An arginine on a loop of the target, a DUF3060 domain-containing protein from Streptomyces tanashiensis, lay among three light-chain tyrosines in the starting antibody Fv. None of these antibodies was made or assayed, so every structure and binding effect described here is a prediction.

Target sequence: MAVDASRLTHTCAAADSVKVTAESAKVTLLGACASVVVEGLNNRLWVTATKVLEFTLFSEDNVAFCRSFPDDVTVMGLRNLPIACRER

Starting antibody: VH: QVQLVESGGGVVRPGRSLRLSCAASGFTLSNSRMNWVRQAPGKGLEWVAYINYRGTRIYYRDSVKGRFTISRDDSKNTLYLQMNSLRTEDTAVYYCARLLPTKDSSSNYYYHIAVWGLGTTVTVSS VL: DIVMTQSPLSLSVTPGEPASISCRSSQSVLLFNVVNYLDWYLQKPGHSPQLLIYLVSNRASGVPDRFSGSGSGTEYTLKISRVEAEDVGVYYCMQTLKYPYTFGQGTKLEIK

Modelled complex:
């Protein structure tokens, strides 16, 4: 389902699992999440901290900017890009 | 062996409709992101439409938007292109095409059009 | 739309000699200074197109190592180190960064 662009800010508690299924959203995640899973389309995410960052097989055109490195990063799907999410 | 075979092309007058079919064999269409690409006689390649796995994301080039409909029937392993209100500029060979993934050293997936059908010819003339 | 412009549009080469084809995009196809979404295709006479190079410089399965690609941003080059008779056809660059996906006009390679 297509959804108009939106902007969302969420402050994670340590046990929070966040799943992004939106289209064309700008999502800011403050605090430390347990997991961030992106399944949506054309989203932009700013992630302060998470243990797990996953772009699912169904996700397309998403970009995540990390302020700290997740423990696990999995990037599937079409044209998804984690920036500053891994030590290189 | 992996194969895509298009059918349903023909000669029609402007304003008429055609439905193209693309039969997939050697792989399961339900695991595929699919495209239609066309080539007018003596001209280059032109992307037409895209459909994702679940059909939840569909894109068209502007010149066909509102006239063409891409769809899939995974139970029949077949991709379709319904072409309404055909114009002379729609005359082309139509290819269905499958995106395949490649992985980099960090296991990031990237998709490319890697499997092309044989093509079916559509001619729109008065 | 991102316009892809190829040069030359036609190329006549003596067998064994090198060939070079350039592709320029109207906008950068380099996403966030990380990934260039630029692929190359070959369409041999009477055949469907085939993937030759993906992501600028990676050869598709079965593509000989005499084919190489380079470039970034808005400027890309396909090179054939020694042209062979089987290399005749039309070469297309394609960007897959933004919809609509777009191809260059094509470069026809012929043997002298």
């Amino acid at each position: 389902m297509a959804v108009d662009a939106s902007r969302l800010t969420h402050t994670c508690a340590a046990a929070d699992s966040v799943k992004v299924t939106a289209e064309s959203a700008k999502v800011t995640l403050l605090g430390a999440c347990a997991s961030v899973v992106v399944e949506g389309l054309n989203n932009r995410l700013w992630v302060t901290a998470t243990k797990v960052l996953e772009f699912t097989l169904f996700s397309e055109d998403n970009v995540a900017f990390c302020r700290s490195f997740p423990d696990d990063v999995t990037v599937m799907g079409l044209r998804n890009l984690p920036i500053a999410c891994r030590e290189r | 062996q992996v194969q895509l075979v298009e059918s349903g092309g023909g000669v029609v007058r402007p304003g008429r409709s055609l439905r193209l079919s693309c039969a997939a064999s050697g792989f399961t269409l339900s695991n595929s992101r699919m495209n239609w690409v066309r080539q007018a006689p003596g001209k280059g390649l032109e992307w037409v439409a895209y459909i994702n796995y679940r059909g939840t994301r569909i894109y068209y080039r502007d010149s066909v938007k509102g006239r063409f409909t891409i769809s899939r029937d995974d139970s029949k392993n077949t991709l379709y292109l319904q072409m309404n209100s055909l114009r002379t500029e729609d005359t082309a060979v139509y290819y269905c095409a499958r995106l395949l993934p490649t992985k980099d050293s960090s296991s990031n997936y990237y998709y490319h059009i890697a499997v092309w059908g044989l093509g079916t010819t559509v001619t729109v003339s008065s | 739309d991102i316009v892809m412009t190829q040069s030359p549009l036609s190329l006549s080469v003596t067998p064994g000699e090198p060939a070079s084809i350039s592709c320029r995009s109207s906008q950068s196809v380099l996403l966030f200074n990380v990934v260039n979404y630029l692929d190359w295709y070959l369409q041999k006479p009477g055949h469907s197109p085939q993937l030759l190079i993906y992501l600028v410089s990676n050869r598709a399965s079965g593509v000989p190592d005499r084919f190489s690609g380079s470039g970034s941003g808005t400027e890309y080059t396909l090179k054939i180190s020694r042209v062979e008779a089987e290399d005749v056809g039309v070469y297309y660059c394609m960007q897959t960064l933004k919809y609509p996906y777009t191809f260059g006009q094509g470069t026809k390679l012929e043997i002298k």

Residues are numbered sequentially along each chain, without an antibody numbering scheme, which makes that arginine Arg79. Each mutant was compared with the parent, meaning the best design up to that point.

Heavy-chain R54L replaced a CDR-H2 arginine that rested against target Phe58. With this edit, predicted affinity stayed about where it was. Leucine reached the same ring, suggesting that the contact needed no positive charge. The parent was kept, as it was after every tie or loss.

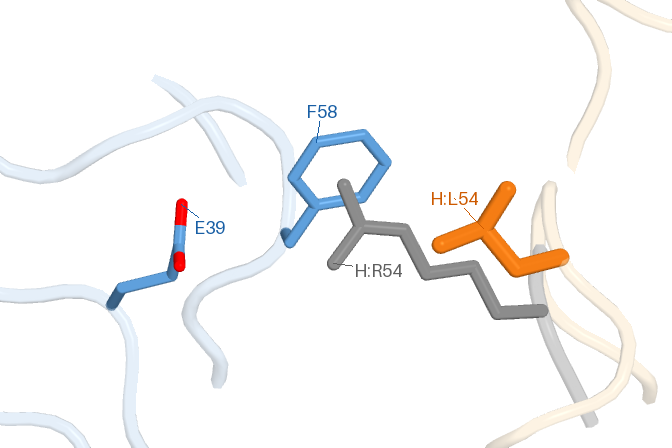
Heavy-chain R54L near target Glu39 and Phe58, with the old side chain gray, the new one orange and target residues blue. Only one of the repeated predictions is pictured each time, with dashes for its possible hydrogen bonds; the text counts only contacts that most of the models share.

Light-chain V34M/Y37D changed two CDR-L1 residues, a valine touching target Leu81 and a tyrosine lying against target Arg79. The pair pushed predicted binding sharply downward. Neither new side chain could be placed reliably. Aspartate might seem a natural partner for arginine, but it lacks the broad face of a ring; losing that face or crowding in methionine could each have been responsible.

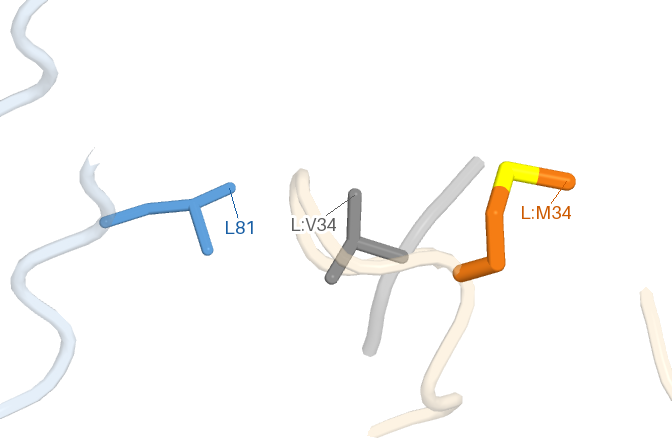
Light-chain V34M, overlaid on the parent's pose, beside target Leu81.

Heavy-chain R33N removed a CDR-H1 arginine that formed a salt bridge with target Glu60, hydrogen-bonded to the backbone of Leu57 and touched Leu78. This seemed to hurt modelled binding. The mutant's pose was uncertain, but a short, neutral asparagine probably could not replace arginine's reach or charge.

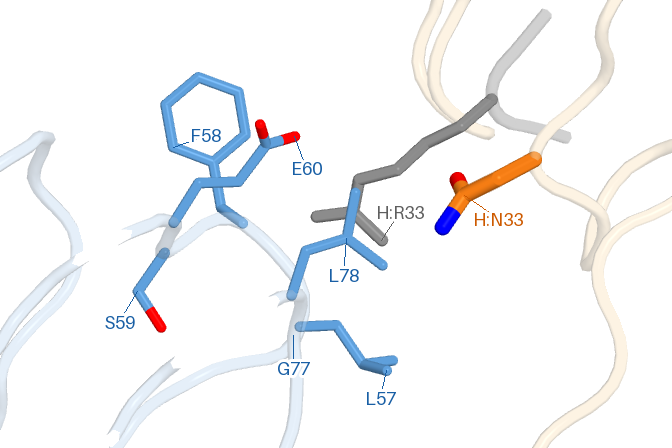
Heavy-chain R33N among target Leu57, Glu60 and Leu78.

Heavy-chain R54K exchanged the arginine on target Phe58 for another positive residue. When modelled, it appeared to leave binding essentially unaffected. Lysine only grazed the ring, so close packing from this position probably contributed little.

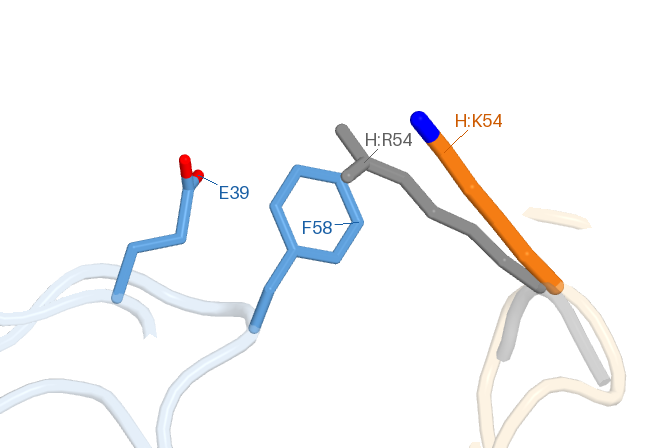
Heavy-chain R54K near target Glu39 and Phe58.

Light-chain Y99W/Y101F altered two CDR-L3 tyrosines that hydrogen-bonded to target Arg79, with Tyr99 also leaning on it. What the pair produced was weaker predicted binding. No dependable pose emerged. Both replacements stayed aromatic but lacked hydroxyls, which pointed to lost hydrogen bonds, although tryptophan's bulk may also have mattered.

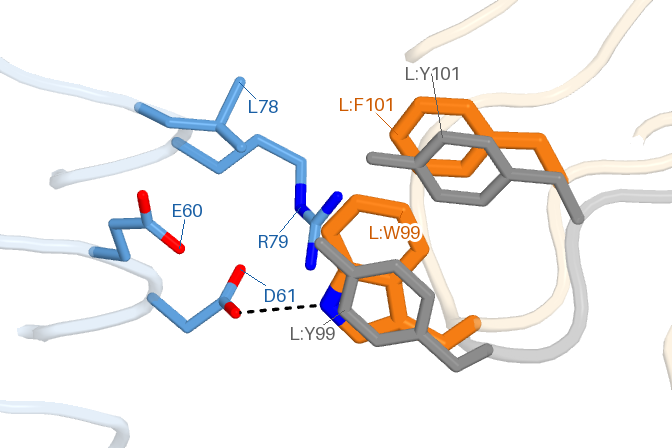
Light-chain Y99W/Y101F around target Glu60, Asp61, Leu78 and Arg79.

Heavy-chain N108Y came with light-chain F32Y. The CDR-H3 asparagine had touched target Val75 and hydrogen-bonded to Arg86, while the CDR-L1 phenylalanine lay on target Val63, Leu81 and Ile83. The computed interface was likely better than the parent's, and both edits were carried forward. Heavy-chain Tyr108 spread over target Val73, Val75 and Pro82. Light-chain Tyr32 kept the old contacts, reached target Phe65 and hydrogen-bonded to Arg44. Tyrosine plausibly suited these hydrophobic strands with their polar rim, but this mutant could not separate the two edits.

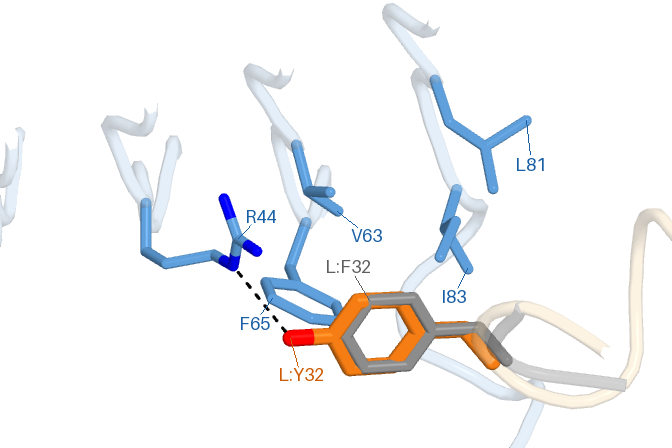
Light-chain F32Y with target Arg44, Val63, Phe65, Leu81 and Ile83.

Light-chain V35W enlarged a CDR-L1 valine that only brushed target Leu81. With this edit, affinity was predicted to decrease. Tryptophan settled against Leu81, but heavy-chain Tyr108 lost touch with target Val73. The bulky ring may have shifted the wider fit.

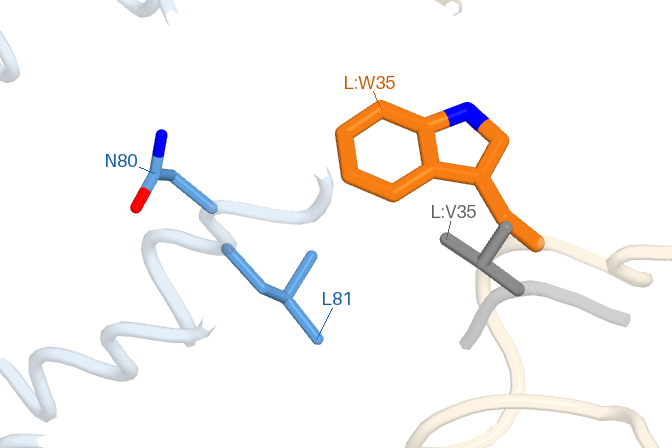
Light-chain V35W beside target Asn80 and Leu81.

Heavy-chain R54I/Y109H changed the arginine on target Phe58 and a CDR-H3 tyrosine that touched target Met76 and shared a backbone hydrogen bond with Val75. Together they drove predicted binding downward. Isoleucine still met Phe58, whereas histidine touched Val75 without the backbone bond or the Met76 contact. Heavy-chain Tyr108 again left target Val73, though the light chain gained some packing. Since other edits at position 54 had been tolerated, Y109H was the likelier cause.

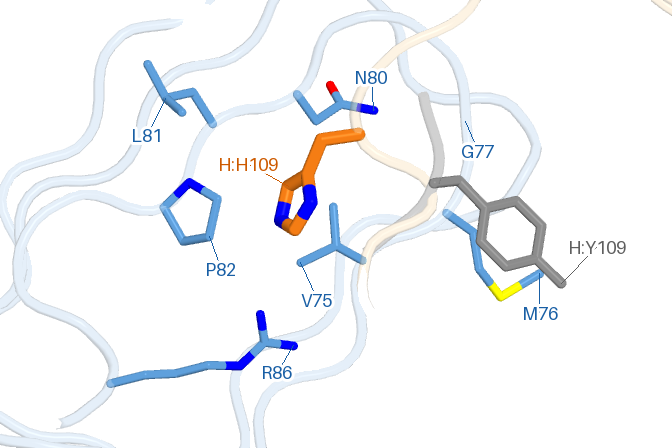
Heavy-chain Y109H near target Val75, Met76 and Gly77.

Heavy-chain R57V was paired with light-chain Y99L. The CDR-H2 arginine had lain against target Leu41 and Glu60, and the tyrosine had held target Arg79 by packing and a hydrogen bond. The combination seemed to hurt computed binding. Valine retained only Leu41, and leucine scarcely reached Arg79. Either shortening could explain the loss, which new CDR-H3 contacts did not offset.

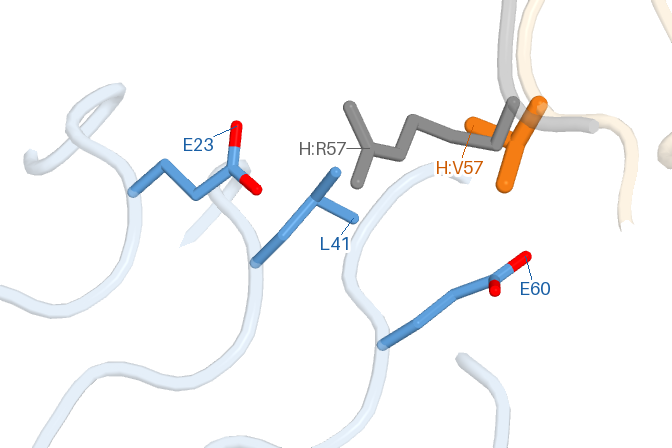
Heavy-chain R57V with target Glu23, Leu41 and Glu60.

Heavy-chain R33V accompanied light-chain T96Q. The arginine had linked target Glu60 with the Leu57 backbone while touching Gly77 and Leu78; the CDR-L3 threonine had bonded to target Arg79 through its own backbone. As modelled, the pair appeared to impair binding. Glutamine kept that bond, but valine made no lasting contact. Although CDR-H3 gained contacts, heavy-chain Tyr50 stopped packing against target Glu60 and light-chain Tyr99 and Tyr101 loosened around Arg79. Read alongside R33N, this suggested that the missing arginine was the main cost.

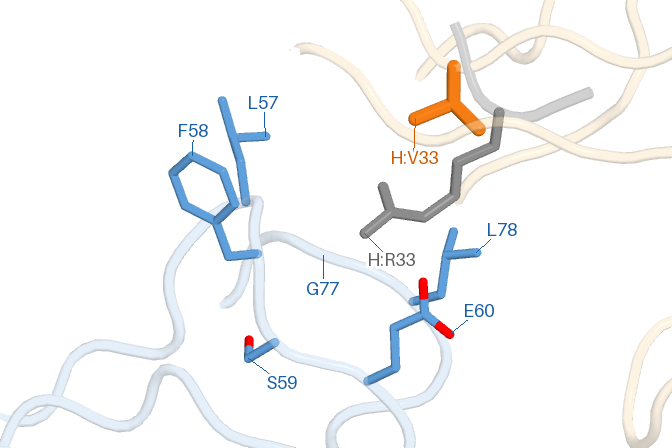
Heavy-chain R33V among target Leu57, Glu60, Gly77 and Leu78.

Heavy-chain Y53I replaced a CDR-H2 tyrosine resting on target Leu57 and Phe58. What it produced was tighter predicted binding, and this mutant became the parent. Isoleucine touched the same pair, and neighbouring heavy-chain Arg54 gained a salt bridge to target Glu39. A compact, branched side chain may have let the loop sit more comfortably on this hydrophobic patch.

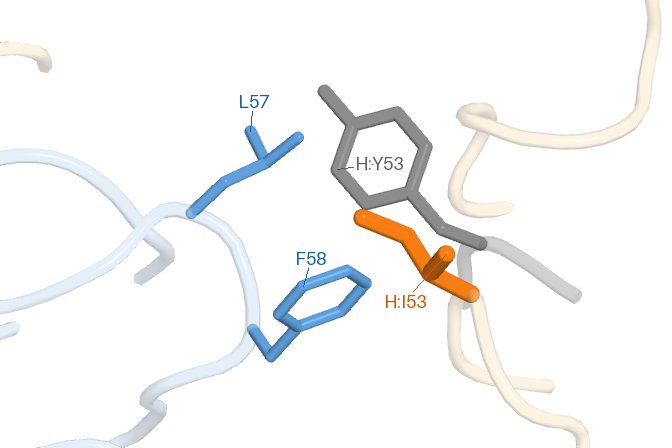
Heavy-chain Y53I against target Leu57 and Phe58.

Heavy-chain N31D/I53F changed a CDR-H1 asparagine that skimmed target Leu57, along with the isoleucine on Leu57 and Phe58. The predicted interface was likely worse than the parent's. Aspartate found no stable partner, and phenylalanine kept both contacts, so the contacts explained little. A preference for isoleucine over a ring would fit the Y53I result, but the added charge could also have contributed.

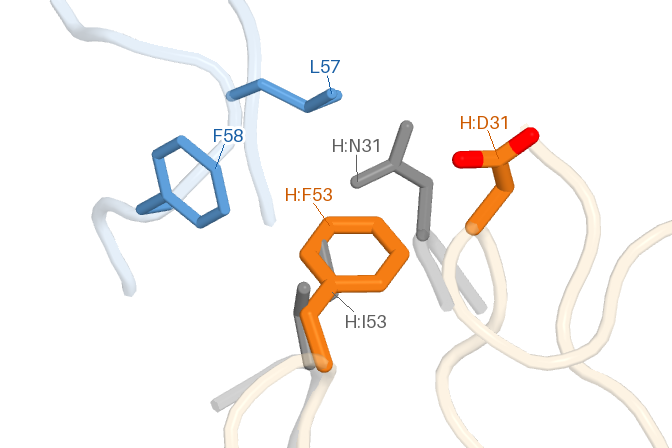
Heavy-chain N31D/I53F near target Leu57 and Phe58.

Heavy-chain Y109T shrank the tyrosine that touched target Met76 and paired with the backbone of Val75. With this edit, affinity was expected to stay roughly put. Threonine preserved both interactions and added a hydrogen bond to the Val75 backbone. The backbone pairing, absent with histidine, therefore seemed more important than the ring. The parent retained tyrosine.

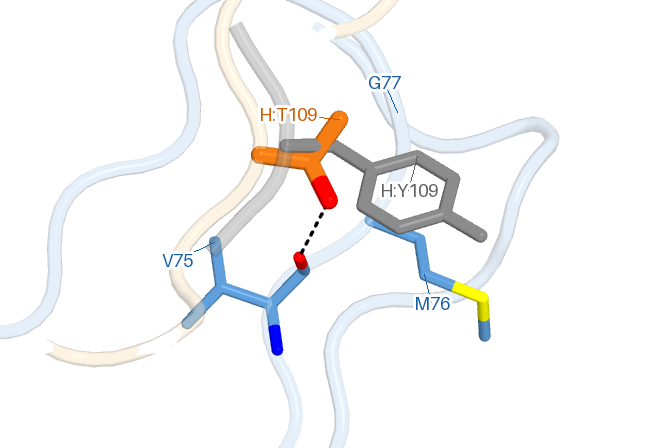
Heavy-chain Y109T beside target Val75, Met76 and Gly77.

Heavy-chain Y108N reversed an earlier edit, removing a tyrosine that now covered target Val73, Val75, Pro82 and Arg86 and hydrogen-bonded to that arginine. Basically, it moved predicted binding nowhere. Asparagine kept the Val75 contact and the Arg86 bond, while heavy-chain Ser106 gained packing on Arg86. This implied that light-chain F32Y had supplied most of the earlier joint gain. Tyr108 nevertheless stayed in the parent.

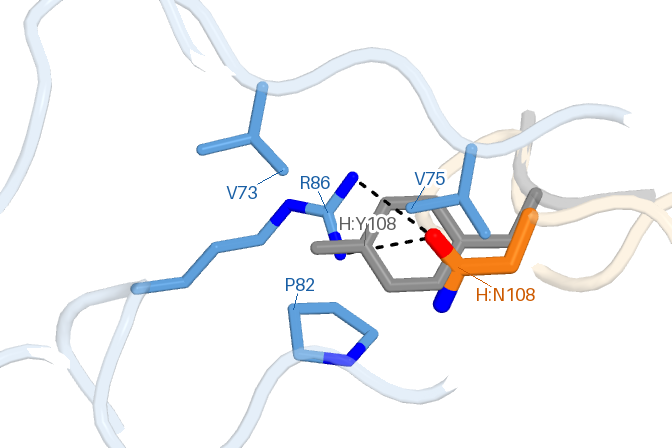
Heavy-chain Y108N with target Val73, Val75, Pro82 and Arg86.

Heavy-chain S106Y came with light-chain T96P. The CDR-H3 serine had hydrogen-bonded to target Arg86 through both backbone and side chain, and the threonine's backbone had bonded to target Arg79. The pair seemed to help modelled binding, and both edits were kept. Tyrosine traded the hydrogen bonds for packing against Arg86, while proline preserved the bond to Arg79. An aromatic face can suit arginine's flat, charged group, and proline may have steadied CDR-L3, but neither edit was tried alone.

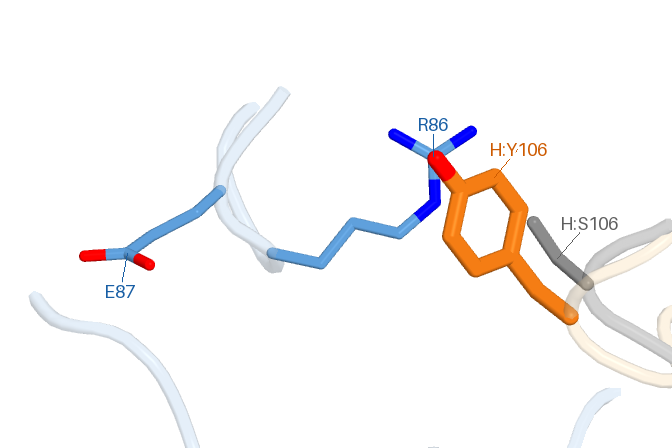
Heavy-chain S106Y near target Arg86 and Glu87.

Heavy-chain S107G stripped the side chain from a CDR-H3 serine in glancing contact with target Val75. In the model, binding appeared about unchanged. Glycine was just as peripheral, suggesting that the serine side chain did little at the interface. The edit was not adopted.

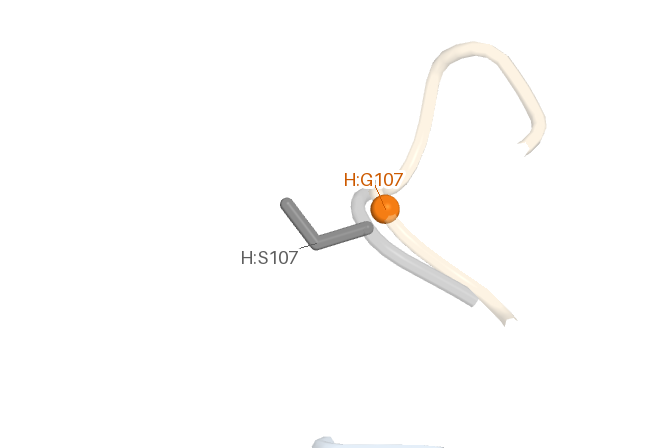
Heavy-chain S107G, with no target residue close enough to be drawn.

The best design overall carried heavy-chain Y53I/S106Y/N108Y and light-chain F32Y/T96P. It was predicted to bind far better than the starting antibody, with a confidently modelled interface.

Its sequence: VH: QVQLVESGGGVVRPGRSLRLSCAASGFTLSNSRMNWVRQAPGKGLEWVAYINIRGTRIYYRDSVKGRFTISRDDSKNTLYLQMNSLRTEDTAVYYCARLLPTKDSYSYYYYHIAVWGLGTTVTVSS VL: DIVMTQSPLSLSVTPGEPASISCRSSQSVLLYNVVNYLDWYLQKPGHSPQLLIYLVSNRASGVPDRFSGSGSGTEYTLKISRVEAEDVGVYYCMQPLKYPYTFGQGTKLEIK

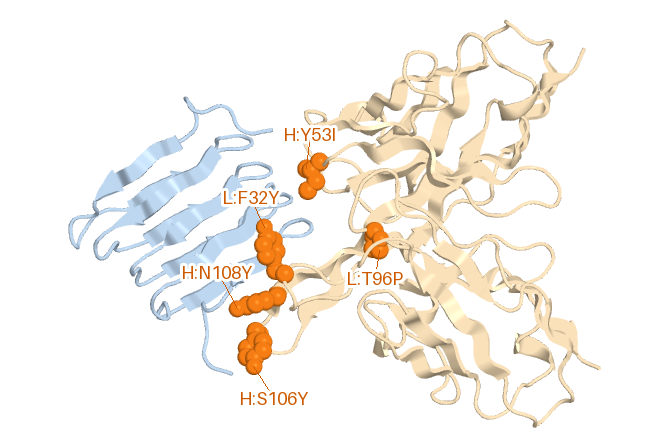
The whole final complex, with the target pale blue, the antibody pale orange and side chains that differ from the start as orange spheres.

At the target's charged loop residues, the predictions favored keeping long or aromatic partners. Heavy-chain Arg33 had the clearest support, spanning target Glu60 and the Leu57 backbone, with heavy-chain Tyr50 and Arg57 also engaging Glu60. Target Arg79 was best served by light-chain Tyr37, Tyr99 and Tyr101, although that evidence came from paired edits.

On the hydrophobic surfaces, they favored a compact isoleucine at heavy-chain 53 against target Leu57 and Phe58, and a tyrosine at light-chain 32 that covered the strand patch while bonding to target Arg44. Heavy-chain Tyr106 on target Arg86 and light-chain Pro96 were favored as a pair. Heavy-chain 109 accepted tyrosine or threonine, both of which kept the backbone pairing with target Val75, and heavy-chain 54, 107 and 108 tolerated the single edits tried. The predictions argued against shortening heavy-chain Arg33, stripping rings or hydroxyls from around target Arg79, breaking that backbone pairing, and placing a bulky ring at light-chain 35.